Researcher: A tyrosine on a helix marks the site on our target, a hydrolase from an Acidimicrobiaceae bacterium. The binder is a nanobody, numbered sequentially along its chain.

Target sequence: MIKKRVYIFDIDDTLIIHTQDQNDYYKMDNDGTLEGLIQHLEKDGVYIYTNGTYGHGVGVVENLKIGKHVIEIFARDTIPFMKPYAESFDYVKSKIQEQMQDFTIEYLFFDDLLDNLRTAKGIGWTTIWINPNASSKERYVDYSFSNIYQALLYFNLKKL

Starting design: QVQLVESGGGLVQAGDSLRLSCAASGLTSRLYRMGWFRQAPGREREFVASITYSRNTDYGTDSVKGRFAISRDNAKNTMYLQMNSLKPEDTAVYYCAAVRNLRNTDEYDYWGQGTQVTVSS

The two are predicted to dock like this:
């Protein structure tokens, strides 16, 4: 039986990238490329998991035009604990299991912060590090990519 | 767990206005889409209006759109339905509903207990 597969994305420095420009603080996809890559993933769910606010998460998801894919935003003001605390990941996992009505789920977790990936690996999630300077990786990092586009292209082509 | 509590219903005359409120509470009270439904005796539950966190609105019929206005206060986790020019046919139990899922779906996960609106001629 093929396990259900969910993709869990951080926002800051993962889906959107901080810039030094005061007028364009975040660099966001604006031509639908990111939405198209998400659309073509082999998936049962897409989630946002951010230490930012819910309002920030909604704003980004709408600007990226990926709302039609996102089941829920887990944000600082919607969950009892934040990343990288294990309790935060346990809570998010339990909510996803409840929504999928399934305990046998493959979780693919995308984040720029190694502490978050370490905790995610500790609960059996597949860990994808988004870092423009990824020259090496820790044992708890399953995949590394310079940006989210390269990561999503890889998973589309490998059907992982 | 999310709880939805409606208020503001009552008995009014045709032509009057009412403002319904729906307060959401609980740790996970951030809700992407909230909506109003109504059910008159012997009738099926009917969609009235909905509003997203970013305040995009939708209305069930042109008659409702011209008389009713939905709004929300995200800081208070509260949704409102301003009902103007009320008619006897607006008499129903009005239900607040909400969903956390950002995907465009007709299903609502959370429901209030309802508030009675009665419009006499």
């Amino acid at each position: 039986m093929i396990k259900k597969r969910v993709y869990i994305f951080d926002i800051d420095d993962t889906l959107i990238i901080h810039t030094q420009d005061q007028n364009d603080y975040y660099k966001m996809d604006n031509d639908g490329t990111l939405e198209g890559l998400i659309q073509h993933l082999e998936k049962d769910g897409v989630y946002i998991y951010t230490n930012g606010t819910y309002g920030h998460g909604v704003g980004v998801v709408e600007n990226l035009k990926i709302g039609k894919h996102v089941i829920e935003i887990f944000a600082r003001d919607t969950i009892p604990f934040m990343k990288p605390y294990a309790e935060s990941f346990d809570y998010v996992k339990s909510k996803i299991q409840e929504q999928m009505q399934d305990f046998t789920i493959e979780y693919l977790f995308f984040d720029d912060l190694l502490d978050n990936l370490r905790t995610a690996k500790g609960i059996g999630w597949t860990t994808i590090w988004i870092n423009p300077n990824a020259s090496s990786k820790e044992r708890y990092v399953d995949y590394s990519f310079s940006n989210i586009y390269q990561a999503l292209l890889y998973f589309n082509l490998k059907k992982l | 767990q999310v709880q939805l509590v409606e208020s503001g219903g009552g008995l009014v005359q045709a032509g009057d206005s009412l403002r319904l409120s729906c307060a959401a509470s609980g740790l996970t009270s951030r809700l992407y889409r909230m909506g109003w439904f109504r059910q008159a005796p012997g009738r099926e539950r009917e969609f009235v209006a909905s509003i997203t966190y970013s305040r995009n609105t939708d209305y069930g019929t042109d008659s409702v759109k011209g008389r009713f206005a939905i709004s929300r206060d995200n800081a208070k986790n509260t949704m409102y339905l301003q009902m103007n020019s009320l008619k006897p046919e607006d008499t129903a139990v009005y239900y607040c509903a909400a969903v956390r899922n950002l995907r465009n779906t007709d299903e609502y996960d959370y429901w209030g207990q309802g508030t009675q609106v009665t419009v006499s001629s």

Modeller: The structures here are computed rather than measured, so every effect on binding is a prediction too. The binder's CDR1 and CDR2 meet the target's helical Tyr54, Gly55, Val58 and Glu62, with CDR1 also reaching Asp77 and Thr78. CDR3 lies along the target from Lys68 to Ile73.

Researcher: Binder Leu27, in CDR1, has no lasting contact with the target. Should I expect L27P to leave binding intact, or change it?

Modeller: Expect it to stay intact. Proline makes no steady contact either, and the loop seems to tolerate its stiffness. The starting design remains the running best.

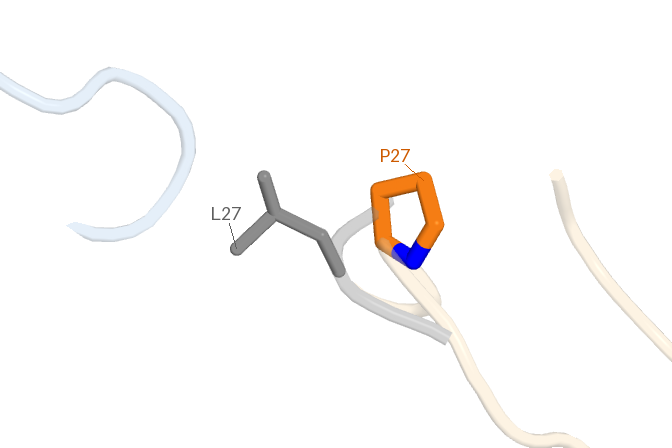
L27P, with the old side chain gray and the new one orange; target residues, blue in close-ups, are too distant to appear here. Here and below, any dashes link polar atoms that lie close in one sampled model; only those that persist from model to model count as bonds in the text.

Researcher: Binder Tyr32, in CDR1, rests on target Val58 and hydrogen-bonds to Glu62. Does Y32T favour or disfavour binding?

Modeller: It strongly disfavours predicted binding and is dropped. No reliable bound arrangement emerges. Threonine keeps a hydroxyl but is probably too short to reach the glutamate or cover the valine.

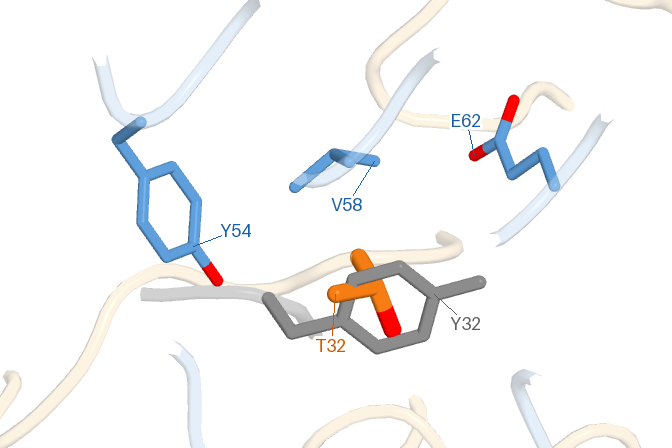
Y32T with target Tyr54, Val58 and Glu62.

Researcher: Binder Tyr53, in CDR2, lies against target Tyr54, Gly55 and Val58. What does Y53R do to affinity?

Modeller: It lowers predicted affinity sharply, so tyrosine stays. The binder's placement becomes uncertain. A flexible, charged side chain is probably a poor substitute for a ring on this largely nonpolar patch.

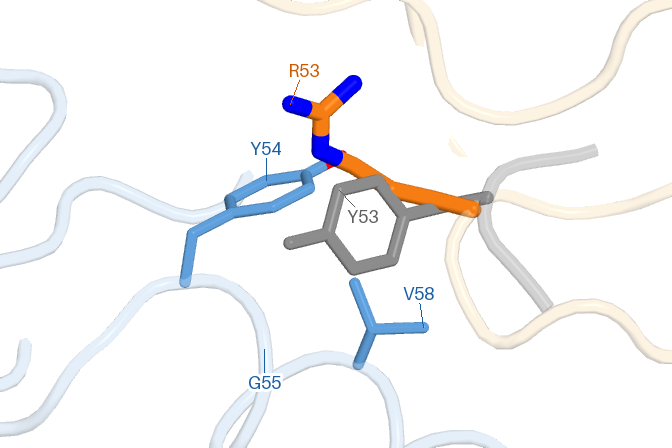
Y53R with target Tyr54, Gly55 and Val58.

Researcher: Binder Arg100, in CDR3, leans on target Glu72 and forms a salt bridge with it. If R100E were built, would it beat the running best?

Modeller: Probably not; they are predicted to be even, and arginine stays. Glu100 only grazes target Tyr54. Binder Leu102 loses its backbone hydrogen bond to target Val70, while binder Arg30 gains a hydrogen bond to the target's Asp77 backbone, as does binder Thr52 to target Glu62. These shifts may offset each other, or the salt bridge may contribute little.

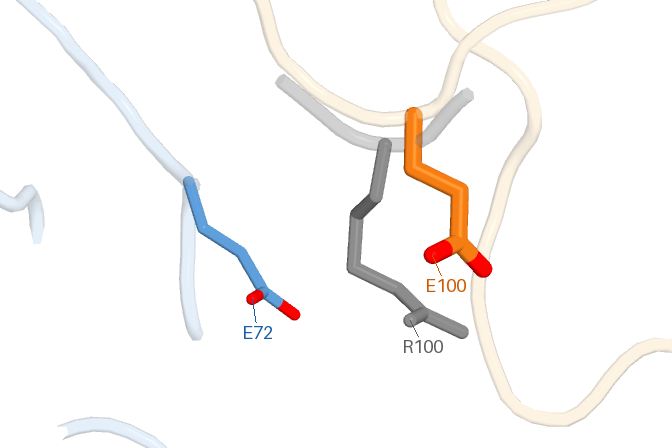
R100E with target Glu72.

Researcher: Binder Arg103, in CDR3, contacts target Lys68, His69, Val70 and Ile71, bonding backbone to backbone with Val70. Should I expect R103A to change binding?

Modeller: Yes, for the better in the prediction, and this becomes the running best. Ala103 keeps the Val70 bond and Lys68 contact and adds a backbone hydrogen bond with target Gly67. Binder Asn56 gains a hydrogen bond to target Glu62, while binder Leu102 leaves target Val61. A small, neutral side chain may let the backbone settle while removing positive charge near the lysine.

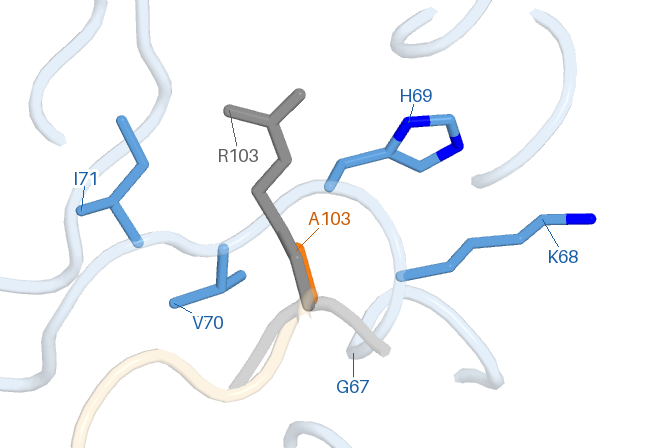
R103A with target Gly67, Lys68, His69, Val70 and Ile71.

Researcher: Binder Thr28, in CDR1, just brushes target Thr78 and Tyr91. Comment on whether T28D favours or disfavours binding.

Modeller: It heavily disfavours modelled binding and is discarded. The variant has no dependable pose. Repulsion from nearby target Asp77 is plausible, but threonine's faint contacts do not explain so large a loss.

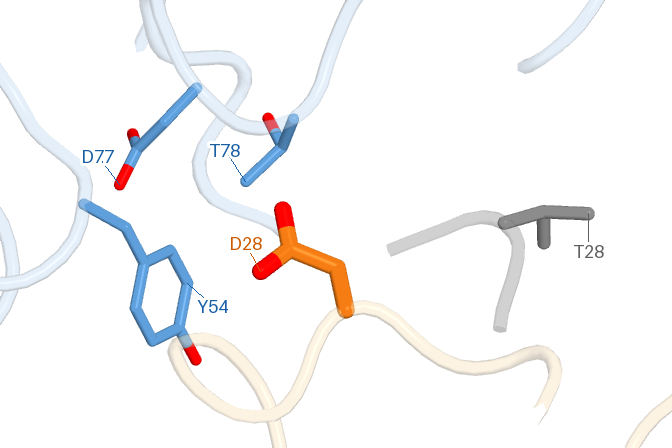
T28D laid onto the earlier design's pose, with target Tyr54, Asp77 and Thr78.

Researcher: Binder Leu102, in CDR3, nestles against target Val70 and Ile73 and shares a backbone hydrogen bond with Val70. What does L102A do to affinity?

Modeller: Predicted affinity falls steeply, so leucine stays. The complex cannot be modelled with confidence. Alanine could make the same backbone bond, which suggests that leucine's hydrophobic bulk is what anchors the loop.

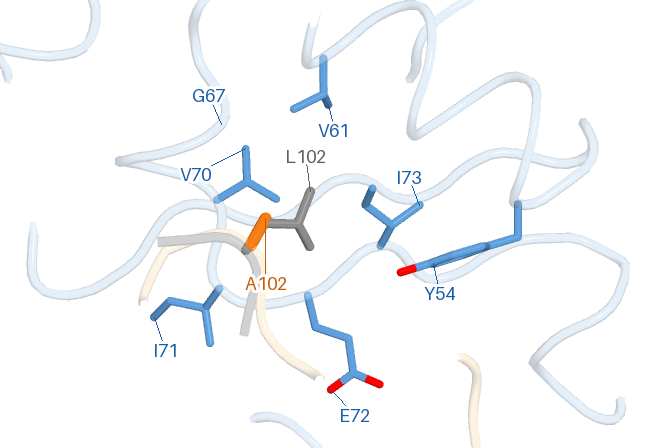
L102A with target residues including Val61, Val70 and Ile73.

Researcher: Binder Thr52, in CDR2, makes only glancing contact with target Glu62. Would a T52S design beat the running best?

Modeller: Probably not; it is predicted to fall far short and is set aside. Ser52 does hydrogen-bond to Glu62, but binder Arg100 comes away from target Glu72, and binder Leu102 and Ala103 lose backbone bonds to target Val70 and Gly67, respectively. Threonine's methyl group may help hold the loops in position. A new local bond need not improve the whole interface.

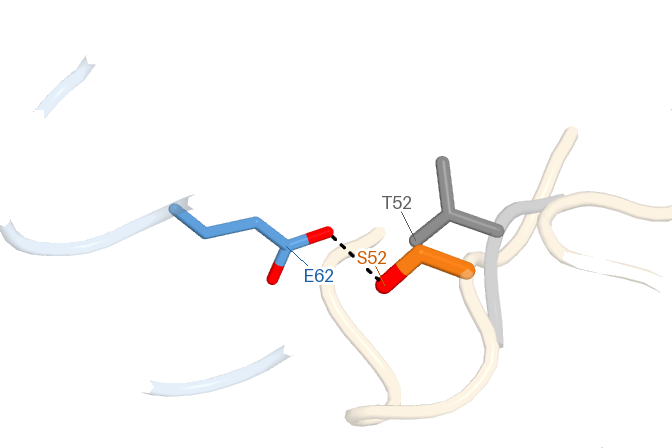
T52S with target Glu62.

Researcher: Back to binder Tyr53, covering target Tyr54, Gly55 and Val58. Should I expect Y53G to leave binding intact, or change it?

Modeller: Expect a large change for the worse, leaving the running best as it is. No convincing pose remains. Glycine removes the side chain, presumably uncovering the patch and perhaps loosening CDR2.

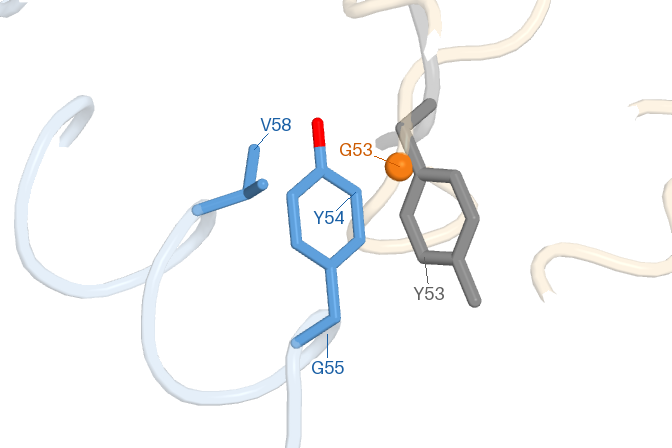
Y53G with target Tyr54, Gly55 and Val58.

Researcher: Does Y53F, replacing that same tyrosine on the helix patch, favour or disfavour binding?

Modeller: It does neither in the prediction, so tyrosine stays. Phenylalanine meets target Tyr54, Gly55 and Val58 as before, suggesting that the ring matters and the hydroxyl is dispensable.

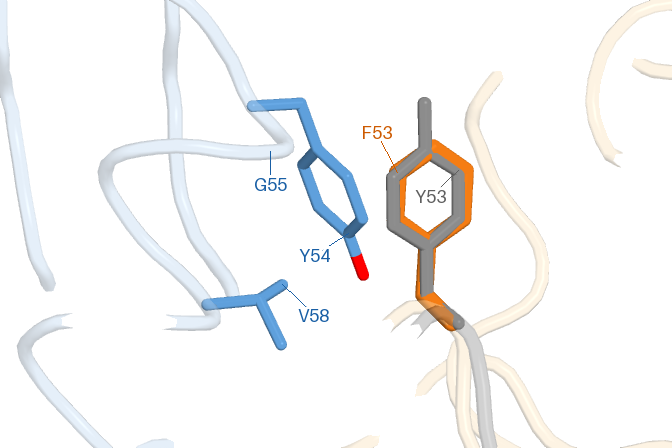
Y53F with target Tyr54, Gly55 and Val58.

Researcher: And what does Y53W, facing the same patch, do to affinity?

Modeller: Nothing meaningful; predicted affinity holds steady, and the mutation is not carried forward. Tryptophan sits against target Tyr54 and Val58, though no longer Gly55. Given the arginine and glycine results, this position appears to need an aromatic face, with some freedom in size.

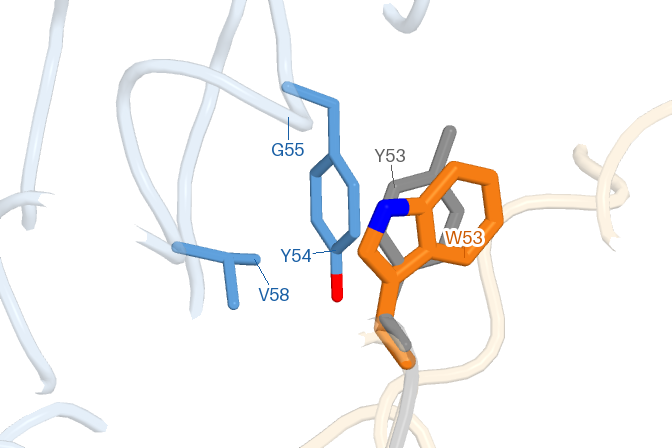
Y53W with target Tyr54, Gly55 and Val58.

Researcher: Binder Arg30, in CDR1, contacts target Tyr54 and Thr78 and forms a salt bridge with Asp77. If R30G were built, would it beat the running best?

Modeller: Most likely, yes. Predicted binding improves, and R30G joins R103A in the running best. Gly30 only skims Tyr54 and Thr78, but binder Ser29 now rests on Thr78, while binder Asn56 loses its bond to target Glu62. Glycine may allow a loop shape that fits well enough to outweigh the lost salt bridge.

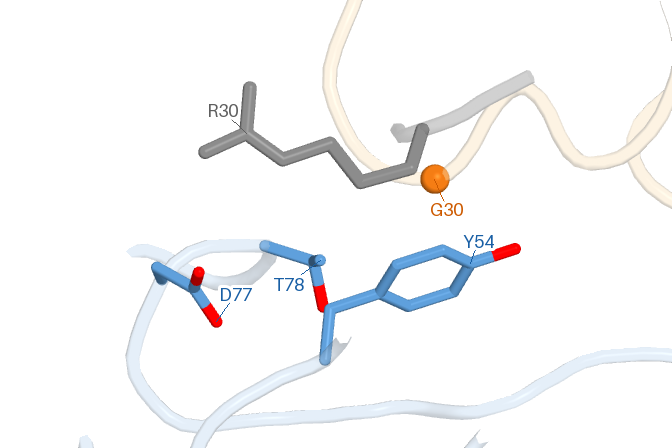
R30G with target Tyr54, Asp77 and Thr78.

Researcher: Binder Tyr32 still touches target Val58 and hydrogen-bonds to Glu62. Should I expect Y32L to change binding?

Modeller: Yes, predicted binding becomes much worse, so tyrosine is retained. The binder finds no trustworthy placement. Leucine is hydrophobic but its side chain cannot hydrogen-bond. Since threonine also fares badly, the position probably needs tyrosine's combination of ring, reach and hydroxyl, though neither mutation separates those features.

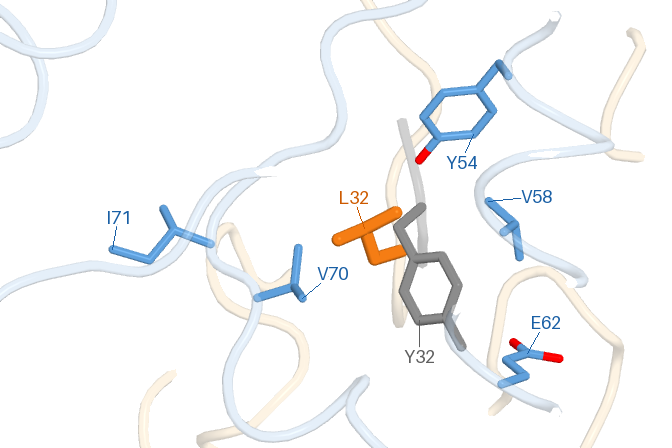
Y32L with target residues including Val58 and Glu62.

Researcher: Binder Leu27 still lacks a steady partner on the target. Comment on whether L27Y favours or disfavours binding.

Modeller: It does neither, as modelled, and leucine stays. Tyr27 hydrogen-bonds to target Tyr91 and the Thr78 backbone, but such peripheral bonds may merely replace bonds to water. With proline also neutral, this position looks permissive.

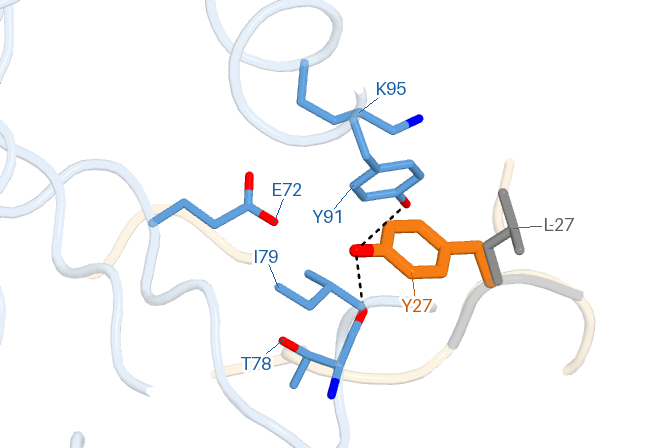
L27Y with target residues including Thr78 and Tyr91.

Researcher: Binder Val99, in CDR3, makes no persistent target contact. What does V99T do to affinity?

Modeller: It raises predicted affinity and enters the running best. Thr99 has no steady target contact either, so contacts do not explain the gain. Swapping a methyl for a hydroxyl might help shape CDR3 from within.

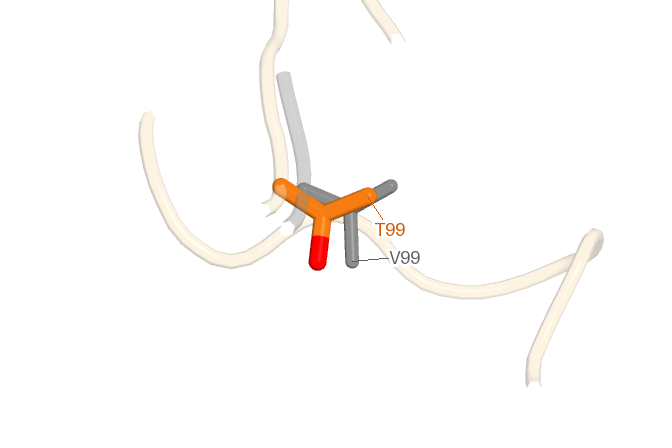
V99T, with no target residue near enough to be drawn.

Researcher: Which design comes out best overall?

Modeller: The one combining R30G, V99T and R103A. It is predicted to bind far better than the starting design, and its interface is modelled with confidence.

Final design: QVQLVESGGGLVQAGDSLRLSCAASGLTSGLYRMGWFRQAPGREREFVASITYSRNTDYGTDSVKGRFAISRDNAKNTMYLQMNSLKPEDTAVYYCAATRNLANTDEYDYWGQGTQVTVSS

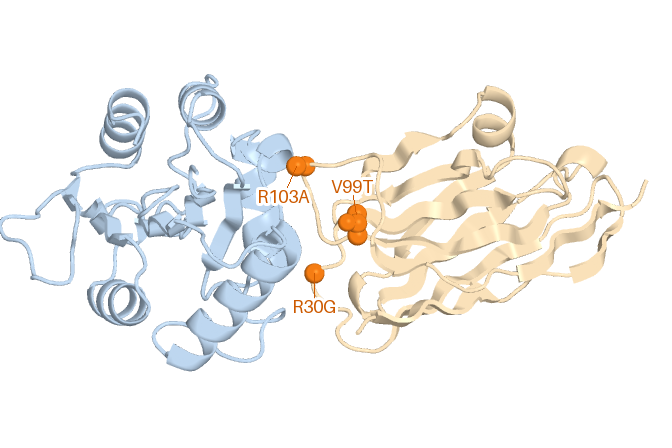
The whole final complex, with the target pale blue, the binder pale orange and the side chains changed by R30G, V99T and R103A as orange spheres.

Researcher: What does this target want from a binder?

Modeller: The predictions favour aromatic rings against its helix. Binder Tyr32 covers target Val58 and hydrogen-bonds to Glu62, which binder Ser54 also engages. Binder position 53 takes tyrosine, phenylalanine or tryptophan over target Tyr54 and Val58. In CDR3, they favour hydrophobic Leu102 against target Val70 and Ile73, followed by a small Ala103, both bonding to the Val70 backbone. Glycine at binder position 30 and threonines at 52 and 99 are also preferred, perhaps for loop shape.

They argue against removing the rings at binder positions 32 and 53, trimming Leu102 or Thr52, or placing aspartate at position 28 near target Asp77. The starting salt bridges appear dispensable, and added hydrogen bonds do not reliably help. The predictions favour keeping the aromatic and leucine anchors, with neighbours that seem to let the loops fit the surface.